Mutational analysis of an antibody Fv against a putative transcriptional regulator

The target was a putative transcriptional regulator from Bacillota.

Target sequence: MLRNEIQNKTGLTRKAIEYYEEKGLINPQKTENGYRDYSENDLEVLIKVSLFRKLGISVTEIEDYLSTGISSLSSVLRRKQHQLEVEEKRSP

Starting Fv, numbered sequentially along each chain: VH: EVKLLESGGGLVQPGGSLKLSCAASGFTFGGASMNWVRQAPGKGLEWIGEIGGRRSKINYTPSLKDKFIISRDNAKNTLYLQMIKVRSEDTALYYCVRFAGFPGKTASWGQGTLVTVSA VL: QAVVTQESALTTSPGETVTLTCRSSTGADGGFLDANWVQEKPDHLFTGLIGGIGRRLPGVPARFSGSLIGDKAALTITGAQTEDEAIYFCALEDFDHHVFGGGTKLTVL

Here is the predicted structure of the unmutated complex.
């Protein structure tokens, strides 16, 4: 999929997507015209990154989790979302 | 409650080295990224760097990259800042910080440890 | 590296509404800037106020609110009190770097 589609699906800006590519979090292939073609795996990474950022998790922490693969992000994301739901119900 | 306590500050000569510590309690330390921030006398705040909970990623302010080494010991719930070849401009209060980006947790700042670089 | 700009000083009176602003020289990517607001009171006492996208932290008085306006973060104090006299720092996250503004000294007379 091209950049416009992946931006719509993730809610990420162009700068954010380019930053994550530069850091090696995603590896889109280039078409013959030089446009980037984002894979299903790229989309999965960017969706999870977007969710982490909305939870206030720093980019450094996200990159640290990715050192052990994308499945580590899913596990961490589920724990963080659950913790947020619990704290909202127990608001002091 | 989250508590951060810096230590290891003191008087150091220019060109010397110093290693600061931050003892952490009240949260799962190994699951949290941690930061160092400094404030020189009469100046604002300067972010030094951040280390991830798994220690595989460390980011620094680019101009400070060669001056500091951030590390952590998750078994001891301790964050470290190694200062290298200090200069007079490194005189500051050094703070251990957990930013409040994570919902339901207050931003935590230690009281700071003073480093004075004096000839 | 981005430069983050804040007003150097602002003066208000008890009961008034005051807004502090924070802007990055490289522009904001909106929804991914983690703008933190921190209050410094005498003896270097730092208290977090706002964590990203206007979220007030637990225990922070309701008169404090945060917002994003384009490439600016804003801290609004609705009905300022004398104890709100302090220095206010913002930190913007430029992806993997945190950058502090120079701080705004708020005087309440």
């Amino acid at each position: 999929m091209l950049r416009n589609e992946i931006q719509n699906k993730t809610g990420l800006t162009r700068k954010a997507i380019e930053y994550y590519e530069e850091k090696g979090l995603i590896n889109p292939q280039k078409t013959e015209n030089g446009y980037r073609d984002y894979s299903e795996n790229d989309l999965e990474v960017l969706i999870k990154v977007s969710l982490f950022r909305k939870l206030g998790i720093s980019v450094t922490e996200i990159e640290d989790y990715l050192s052990t693969g994308i499945s580590s992000l899913s596990s961490v994301l589920r724990r963080k979302q659950h913790q947020l739901e619990v704290e909202e119900k127990r608001s002091p | 409650e989250v508590k951060l306590l810096e230590s290891g500050g003191g008087l150091v000569q220019p060109g010397g080295s110093l290693k600061l510590s931050c003892a952490a309690s009240g949260f799962t330390f190994g699951g949290a990224s941690m930061n160092w921030v400094r404030q020189a006398p009469g100046k604002g705040l300067e972010w030094i760097g951040e280390i991830g909970g798994r220690r595989s990623k460390i980011n620094y302010t680019p101009s400070l990259k060669d001056k500091f080494i951030i590390s952590r010991d998750n078994a001891k719930n301790t964050l470290y800042l190694q200062m290298i070849k200090v200069r007079s401009e490194d005189t500051a209060l050094y703070y251990c910080v957990r930013f409040a980006g994570f919902p339901g947790k207050t931003a935590s700042w230690g009281q700071g440890t003073l480093v004075t670089v004096s000839a | 590296q981005a430069v983050v700009t804040q007003e150097s000083a602002l003066t208000t009176s008890p009961g008034e509404t005051v807004t502090l602003t924070c802007r990055s020289s490289t522009g904001a990517d909106g929804g991914f800037l983690d703008a933190n607001w921190v209050q410094e009171k005498p003896d270097h006492l730092f208290t977090g106020l706002i964590g990203g996208i206007g979220r007030r932290l637990p225990g922070v008085p309701a008169r404090f609110s945060g917002s994003l306006i384009g490439d600016k973060a804003a801290l609004t104090i609705t009905g300022a009190q004398t104890e709100d006299e302090a220095i206010y720092f913002c930190a913007l996250e430029d992806f993997d770097h945190h950058v502090f503004g120079g701080g705004t000294k708020l005087t309440v007379l």

All structures and outcomes described here were computed rather than measured, and real binding may differ.

Introducing heavy-chain G53P into the starting design gave tighter predicted binding. The glycine, in CDR-H2, had made a backbone hydrogen bond to target D64, whereas the proline ring rested against target E61, D64 and Y65. This packing, perhaps helped by a stiffer loop, appeared to outweigh the hydrogen bonding lost here and at nearby heavy-chain S56. The design became the template, the sequence on which further mutations were made and against which they were judged.

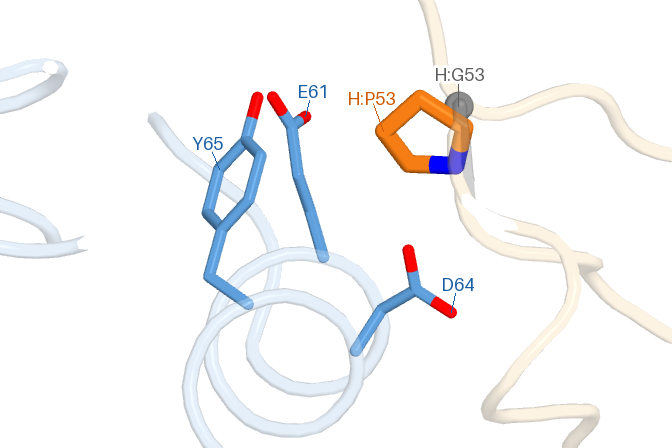
Heavy-chain G53P is shown with the old residue in gray, the new one in orange and target E61, D64 and Y65 in blue. Only one of the repeated predictions is pictured each time, with dashes for its possible hydrogen bonds; a bond that most other predictions lack is treated as absent in the text.

When heavy-chain K57N/F102V was applied, predicted binding weakened sharply, and the complex could not be modelled reliably. In the template, heavy-chain K57 formed a salt bridge with target E63, and F102 of CDR-H3 lay against target L55, K80, Q83 and L84. Losing either the charge or the large ring could have been responsible.

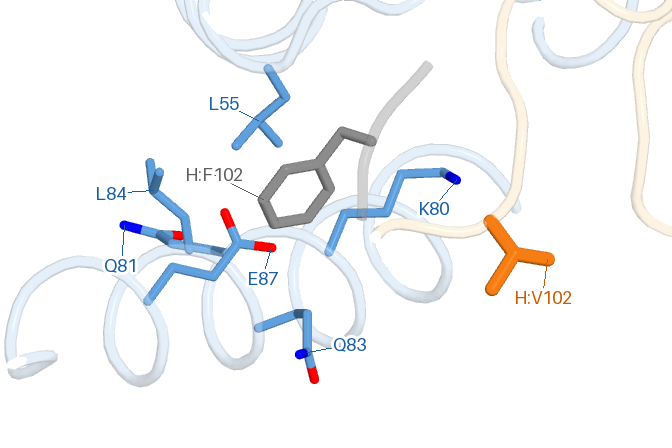
Heavy-chain F102V is laid onto the template pose near target L55, K80, Q83 and L84.

The variant combining heavy-chain F102Y with light-chain D96N was predicted to be a far weaker binder than the template. No dependable binding mode emerged. Tyrosine added a hydroxyl to a largely nonpolar contact, while asparagine removed the charge through which CDR-L3 had paired with target K23. Both mutations were conservative in shape, which suggested that polarity or charge mattered at one site or both.

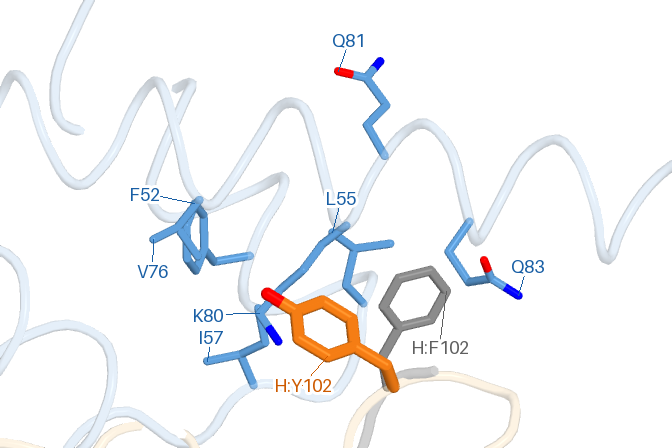
Heavy-chain F102Y is laid onto the template pose near target L55, I57 and K80.

Bearing light-chain D96L/H98Y, the Fv was expected to bind much less strongly, and its placement became uncertain. Leucine could reproduce neither the aspartate's hydrogen bond to target Y19 nor its salt bridge with target K23. The histidine had only grazed target S58, although a bulkier tyrosine there might also have interfered.

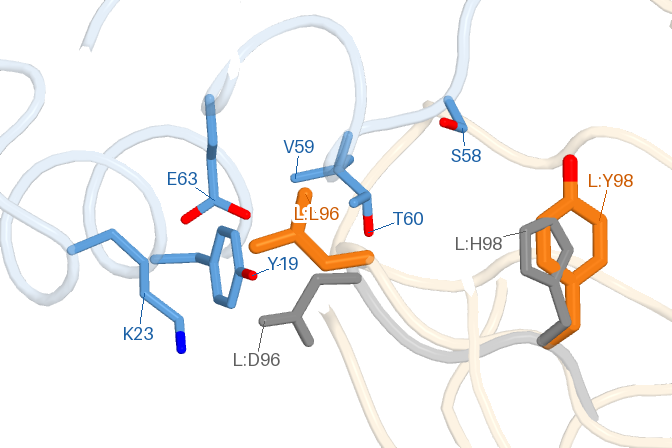
Light-chain D96L/H98Y is superimposed on the template pose beside target Y19, K23, S58 and V59.

According to the prediction, the heavy-chain E50L/R55L variant bound far worse than the template. It had no well-defined position on the target. Heavy-chain E50 had hydrogen-bonded to target S58 and T60, which a leucine side chain cannot do. Because heavy-chain R55 had engaged target D64 through its backbone, the glutamate seemed the more serious loss, but the mutations were not tested separately.

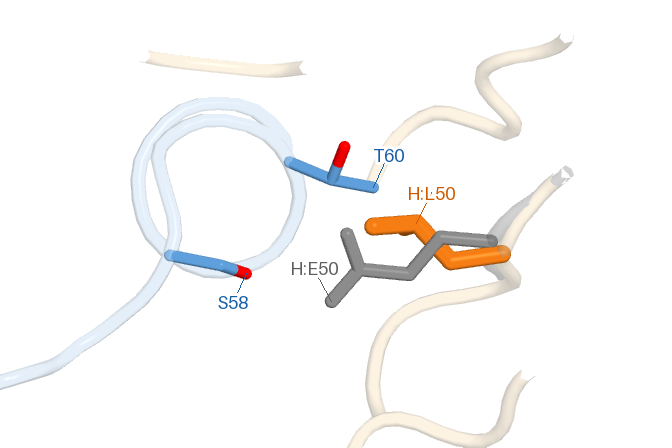
Heavy-chain E50L is laid onto the template pose beside target S58 and T60.

Introducing heavy-chain P53R with light-chain L33G gave much looser predicted binding, without a trustworthy model of the complex. A long, flexible arginine replaced the compact ring, and the nearby acids, target E61 and D64, evidently did not rescue the design. In CDR-L1, glycine also removed a side chain that had leaned on target R53.

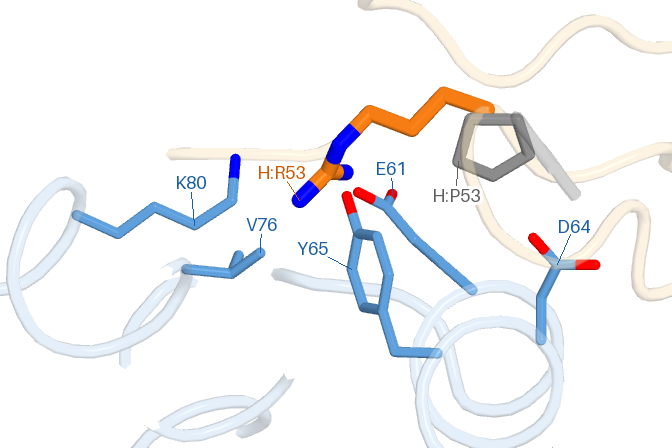
Heavy-chain P53R is superimposed on the template pose near target E61, D64 and Y65.

When heavy-chain S33K/P53H was applied, the computed association weakened greatly, and the Fv could not be placed with confidence. The CDR-H1 serine had only brushed target S58 and E61. Lysine might have been too long for that space despite its complementary charge, or histidine might have failed to reproduce the proline's fit.

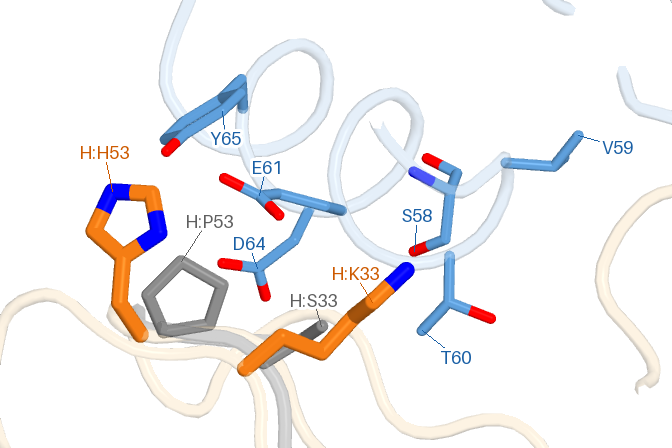
Heavy-chain S33K/P53H is laid onto the template pose near target S58, E61, D64 and Y65.

The heavy-chain G31I/P53A variant was a weaker predicted binder than the template. Isoleucine reached target R79 and Q83, where the CDR-H1 glycine had made only glancing contact with target E61 and Y65. Alanine, however, gave up the proline's packing for a backbone hydrogen bond to target D64, resembling the original glycine. Light-chain hydrogen bonds to target T13 and V59 also disappeared. The result was consistent with a preference for proline, though it did not isolate one.

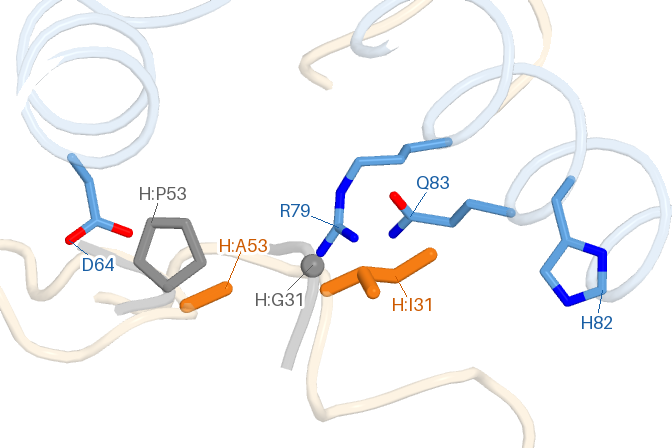
Heavy-chain G31I/P53A is shown near target D64, R79 and Q83, with the template laid onto the new pose.

Bearing heavy-chain E50Q, the Fv was predicted to bind less strongly. Glutamine kept the hydrogen bonds to target S58 and T60, and new ones joined heavy-chain S33 to target E61 and heavy-chain S56 to target D64. The contacts therefore did not explain the decline. One possibility was that a charged carboxylate accepted hydrogen bonds from this serine and threonine patch better than a neutral amide.

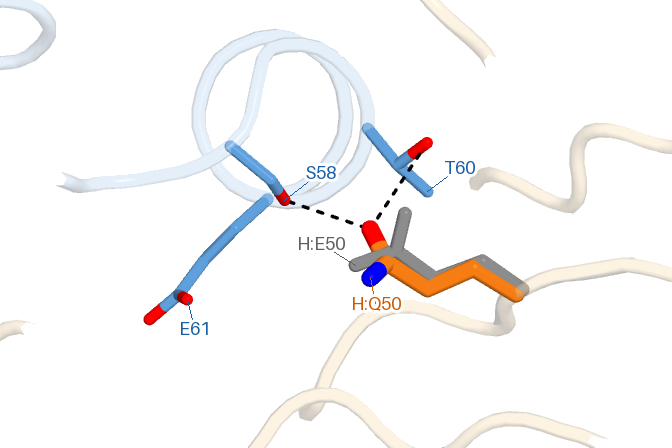
Heavy-chain E50Q is shown beside target S58, T60 and E61, with the template laid onto the new pose.

According to the prediction, the heavy-chain S56F variant bound about as well as the template. The backbone hydrogen bond to target D64 persisted, and the ring added packing against target S67 and T68. Covering these small polar residues with an aromatic group apparently brought little net benefit, and the hydrogen bond between light-chain D29 and target T13 was lost. The mutation was not retained.

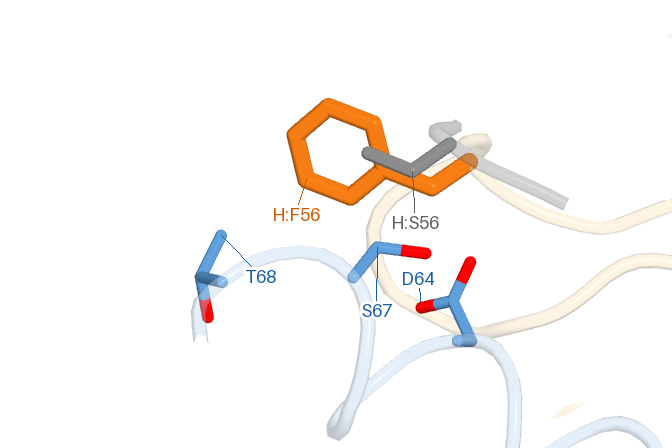
Heavy-chain S56F is shown beside target D64, S67 and T68.

Introducing light-chain F95P loosened predicted binding markedly and left the arrangement of the complex in doubt. This CDR-L3 phenylalanine had covered target K15, A16 and Y19 on the face of a helix. Proline probably removed much of that packing and may also have distorted the loop carrying light-chain D96.

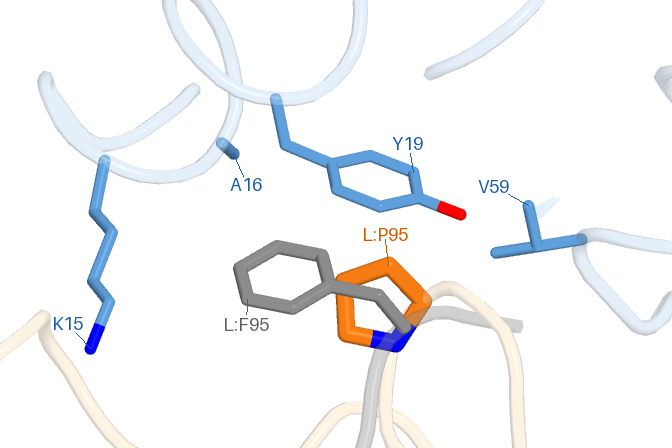
Light-chain F95P is laid onto the template pose beside target K15, A16 and Y19.

When heavy-chain S56K/K105H was applied, predicted binding strengthened. The new lysine kept the backbone hydrogen bond to target D64 and lay along target D64 and S67, where a positive charge plausibly suited the acidic surface. In CDR-H3, histidine replaced a lysine that had no persistent contact, hydrogen-bonding to the backbone of target K80 and touching target L84. Heavy-chain F102 lost contact with that leucine, and light-chain D29 lost its bond to target T13. Either mutation could have supplied the gain, and both entered the template.

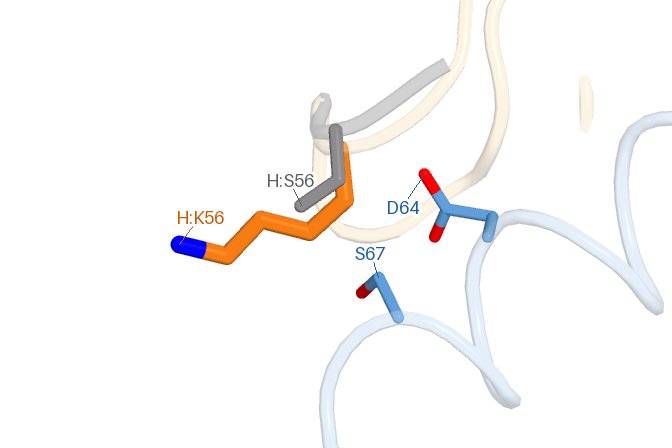
Heavy-chain S56K is shown beside target D64 and S67, with the preceding template laid onto the new pose.

The heavy-chain G52R/F102P variant was computed to be a much weaker binder than the template. The Fv adopted a different pose, in which neither new residue held steady contact. The glycine had sat at the edge of target T60 and D64, perhaps leaving little room for arginine, and proline removed the ring that had nestled among target L55, I57 and K80.

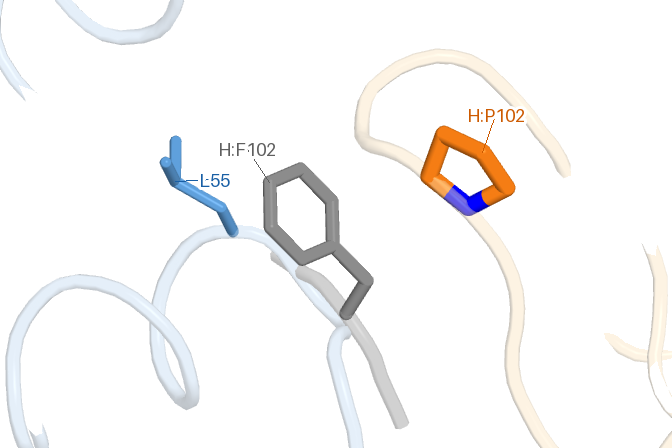
Heavy-chain F102P is shown near target L55, with the template laid onto the new pose.

Bearing heavy-chain H105F and light-chain D34Y, the Fv was predicted to bind more strongly. Phenylalanine exchanged the histidine's hydrogen bond for broader packing across target K80, Q83 and L84, while light-chain E93 lost its bond to the backbone of target V59. Light-chain position 34 made no lasting target contact before or after. The phenylalanine was thus the likelier contributor, although an indirect effect of the tyrosine could not be excluded. This design became the template.

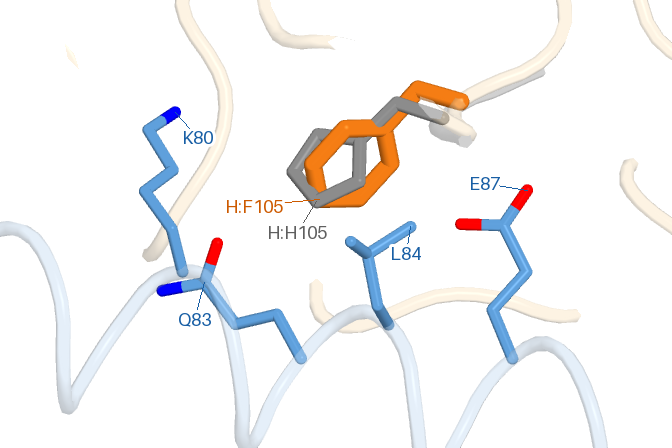
Heavy-chain H105F is shown beside target K80, Q83, L84 and E87.

According to the prediction, the heavy-chain I51L variant bound worse than the template. Both isomers only skimmed target T60, and contacts were actually gained between heavy-chain R54 and target D64 and between light-chain Y34 and target R53. These changes did not account for the outcome; the branching of isoleucine may have supported CDR-H2 better.

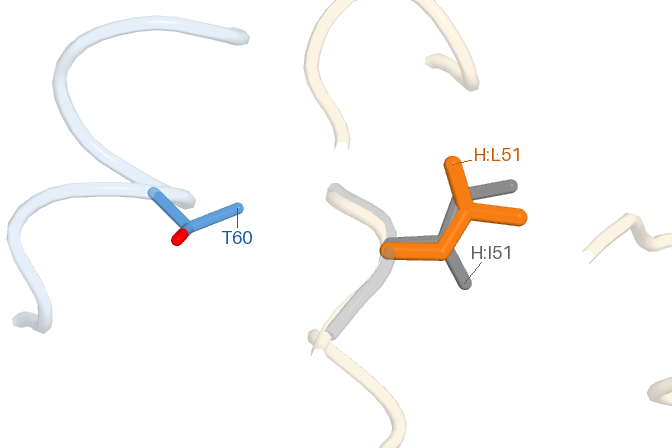
Heavy-chain I51L is shown near target T60.

Introducing heavy-chain K56Y/F102R gave far looser predicted binding. Tyrosine preserved the backbone hydrogen bond to target D64 but not the lysine's packing. Arginine scarcely reached target L55, whereas phenylalanine had fitted among target L55, I57, L77 and K80. Heavy-chain T28 and F105 also lost their packing with target Q83, although heavy-chain R55 gained contact with target S67 and T68. Since an aromatic residue had been tolerated at heavy-chain position 56, the more probable cause was a positive charge directed at a hydrophobic patch bordered by lysine.

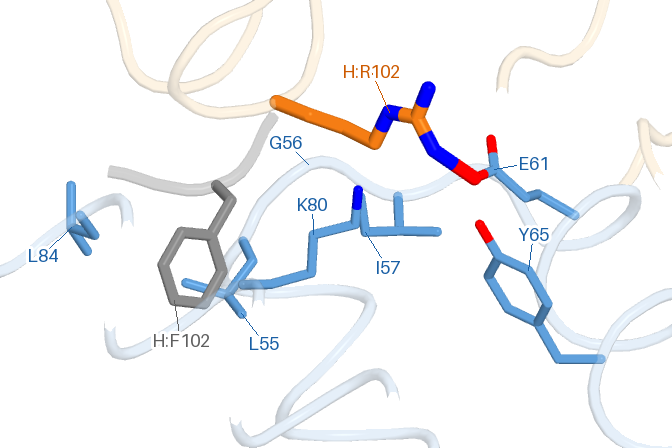
Heavy-chain F102R is shown near target L55, I57 and K80.

When heavy-chain R54S/F105H was applied, modelled binding weakened. Serine added a hydrogen bond to target D64 but lacked the arginine's packing against target T68 and I70, and heavy-chain K56 lost packing as well. Histidine hydrogen-bonded to the backbone of target K80 and met target Q83, L84 and E87. New backbone hydrogen bonds linked heavy-chain G31 and T106 to target Q83 and E87, respectively, so the added polar contacts apparently did not repay the lost packing.

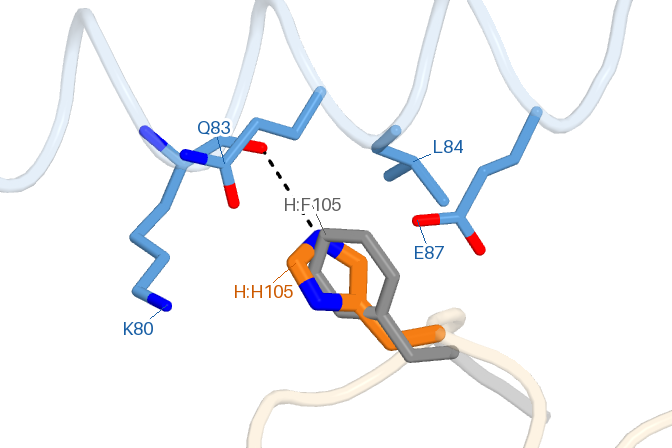
Heavy-chain F105H is shown beside target K80, Q83, L84 and E87.

The heavy-chain G52R/F105H variant was a far weaker predicted binder than the template. Histidine touched the same residues as phenylalanine had, arginine formed a salt bridge with target E63, and the light chain gained contacts with target S58 and V59. However, heavy-chain E50 lost its hydrogen bond to target S58, and heavy-chain P53 and T28 lost packing against target E61 and Q83, respectively. Both designs containing G52R fared very poorly, suggesting that bulk there disturbed neighbouring contacts, although the mutation was never tested alone.

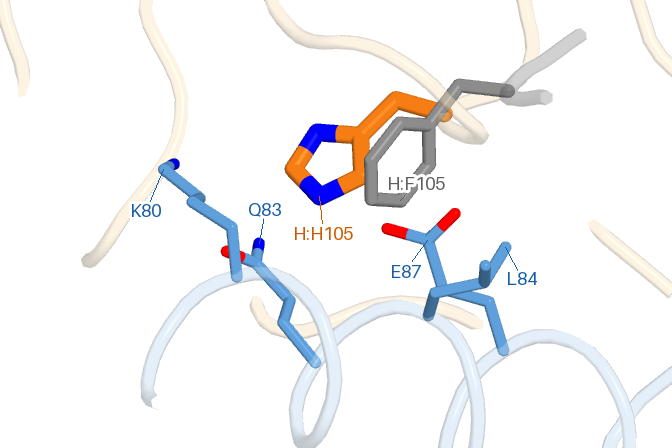
Heavy-chain F105H is shown in this design with target K80, Q83, L84 and E87.

The best design overall carried heavy-chain G53P/S56K/K105F and light-chain D34Y. It was predicted to bind far better than the starting Fv, and its interface was modelled with confidence.

Final Fv: VH: EVKLLESGGGLVQPGGSLKLSCAASGFTFGGASMNWVRQAPGKGLEWIGEIGPRRKKINYTPSLKDKFIISRDNAKNTLYLQMIKVRSEDTALYYCVRFAGFPGFTASWGQGTLVTVSA VL: QAVVTQESALTTSPGETVTLTCRSSTGADGGFLYANWVQEKPDHLFTGLIGGIGRRLPGVPARFSGSLIGDKAALTITGAQTEDEAIYFCALEDFDHHVFGGGTKLTVL

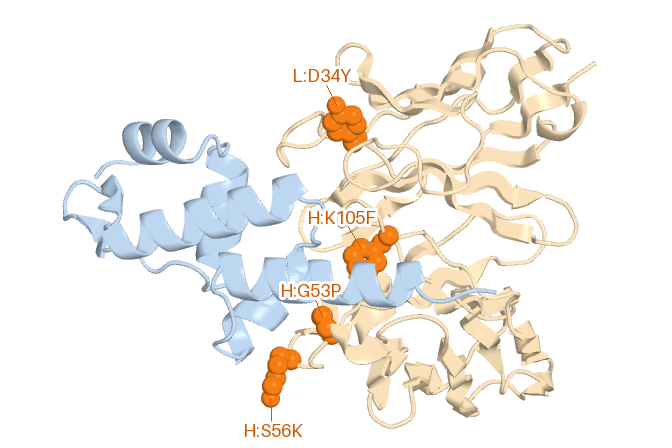
The final complex is shown with the target in pale blue, the Fv in pale orange and side chains differing from the start as orange spheres.

Taken together, the predictions favored a CDR-H2 whose backbone gripped target D64, with proline at heavy-chain position 53 against target E61, D64 and Y65. Glutamate was preferred to glutamine at heavy-chain position 50, facing target S58 and T60, and isoleucine to leucine at position 51. On the less direct evidence of paired mutations, heavy-chain position 52 was best left as glycine, while long basic side chains at 54, 56 and 57 suited the surface running from target E63 to I70.

Elsewhere, the predictions favored phenylalanine: at heavy-chain position 102 against target L55, I57, L77 and K80, at heavy-chain position 105 against target K80, Q83 and L84, and at light-chain position 95 against target K15, A16 and Y19. Of these, only the last was tested in isolation. Light-chain D96, paired with target Y19 and K23, also appeared worth preserving. The changes to avoid were replacing these rings, neutralizing heavy-chain E50 or light-chain D96, and crowding heavy-chain positions 52 and 53, even where a new salt bridge seemed available.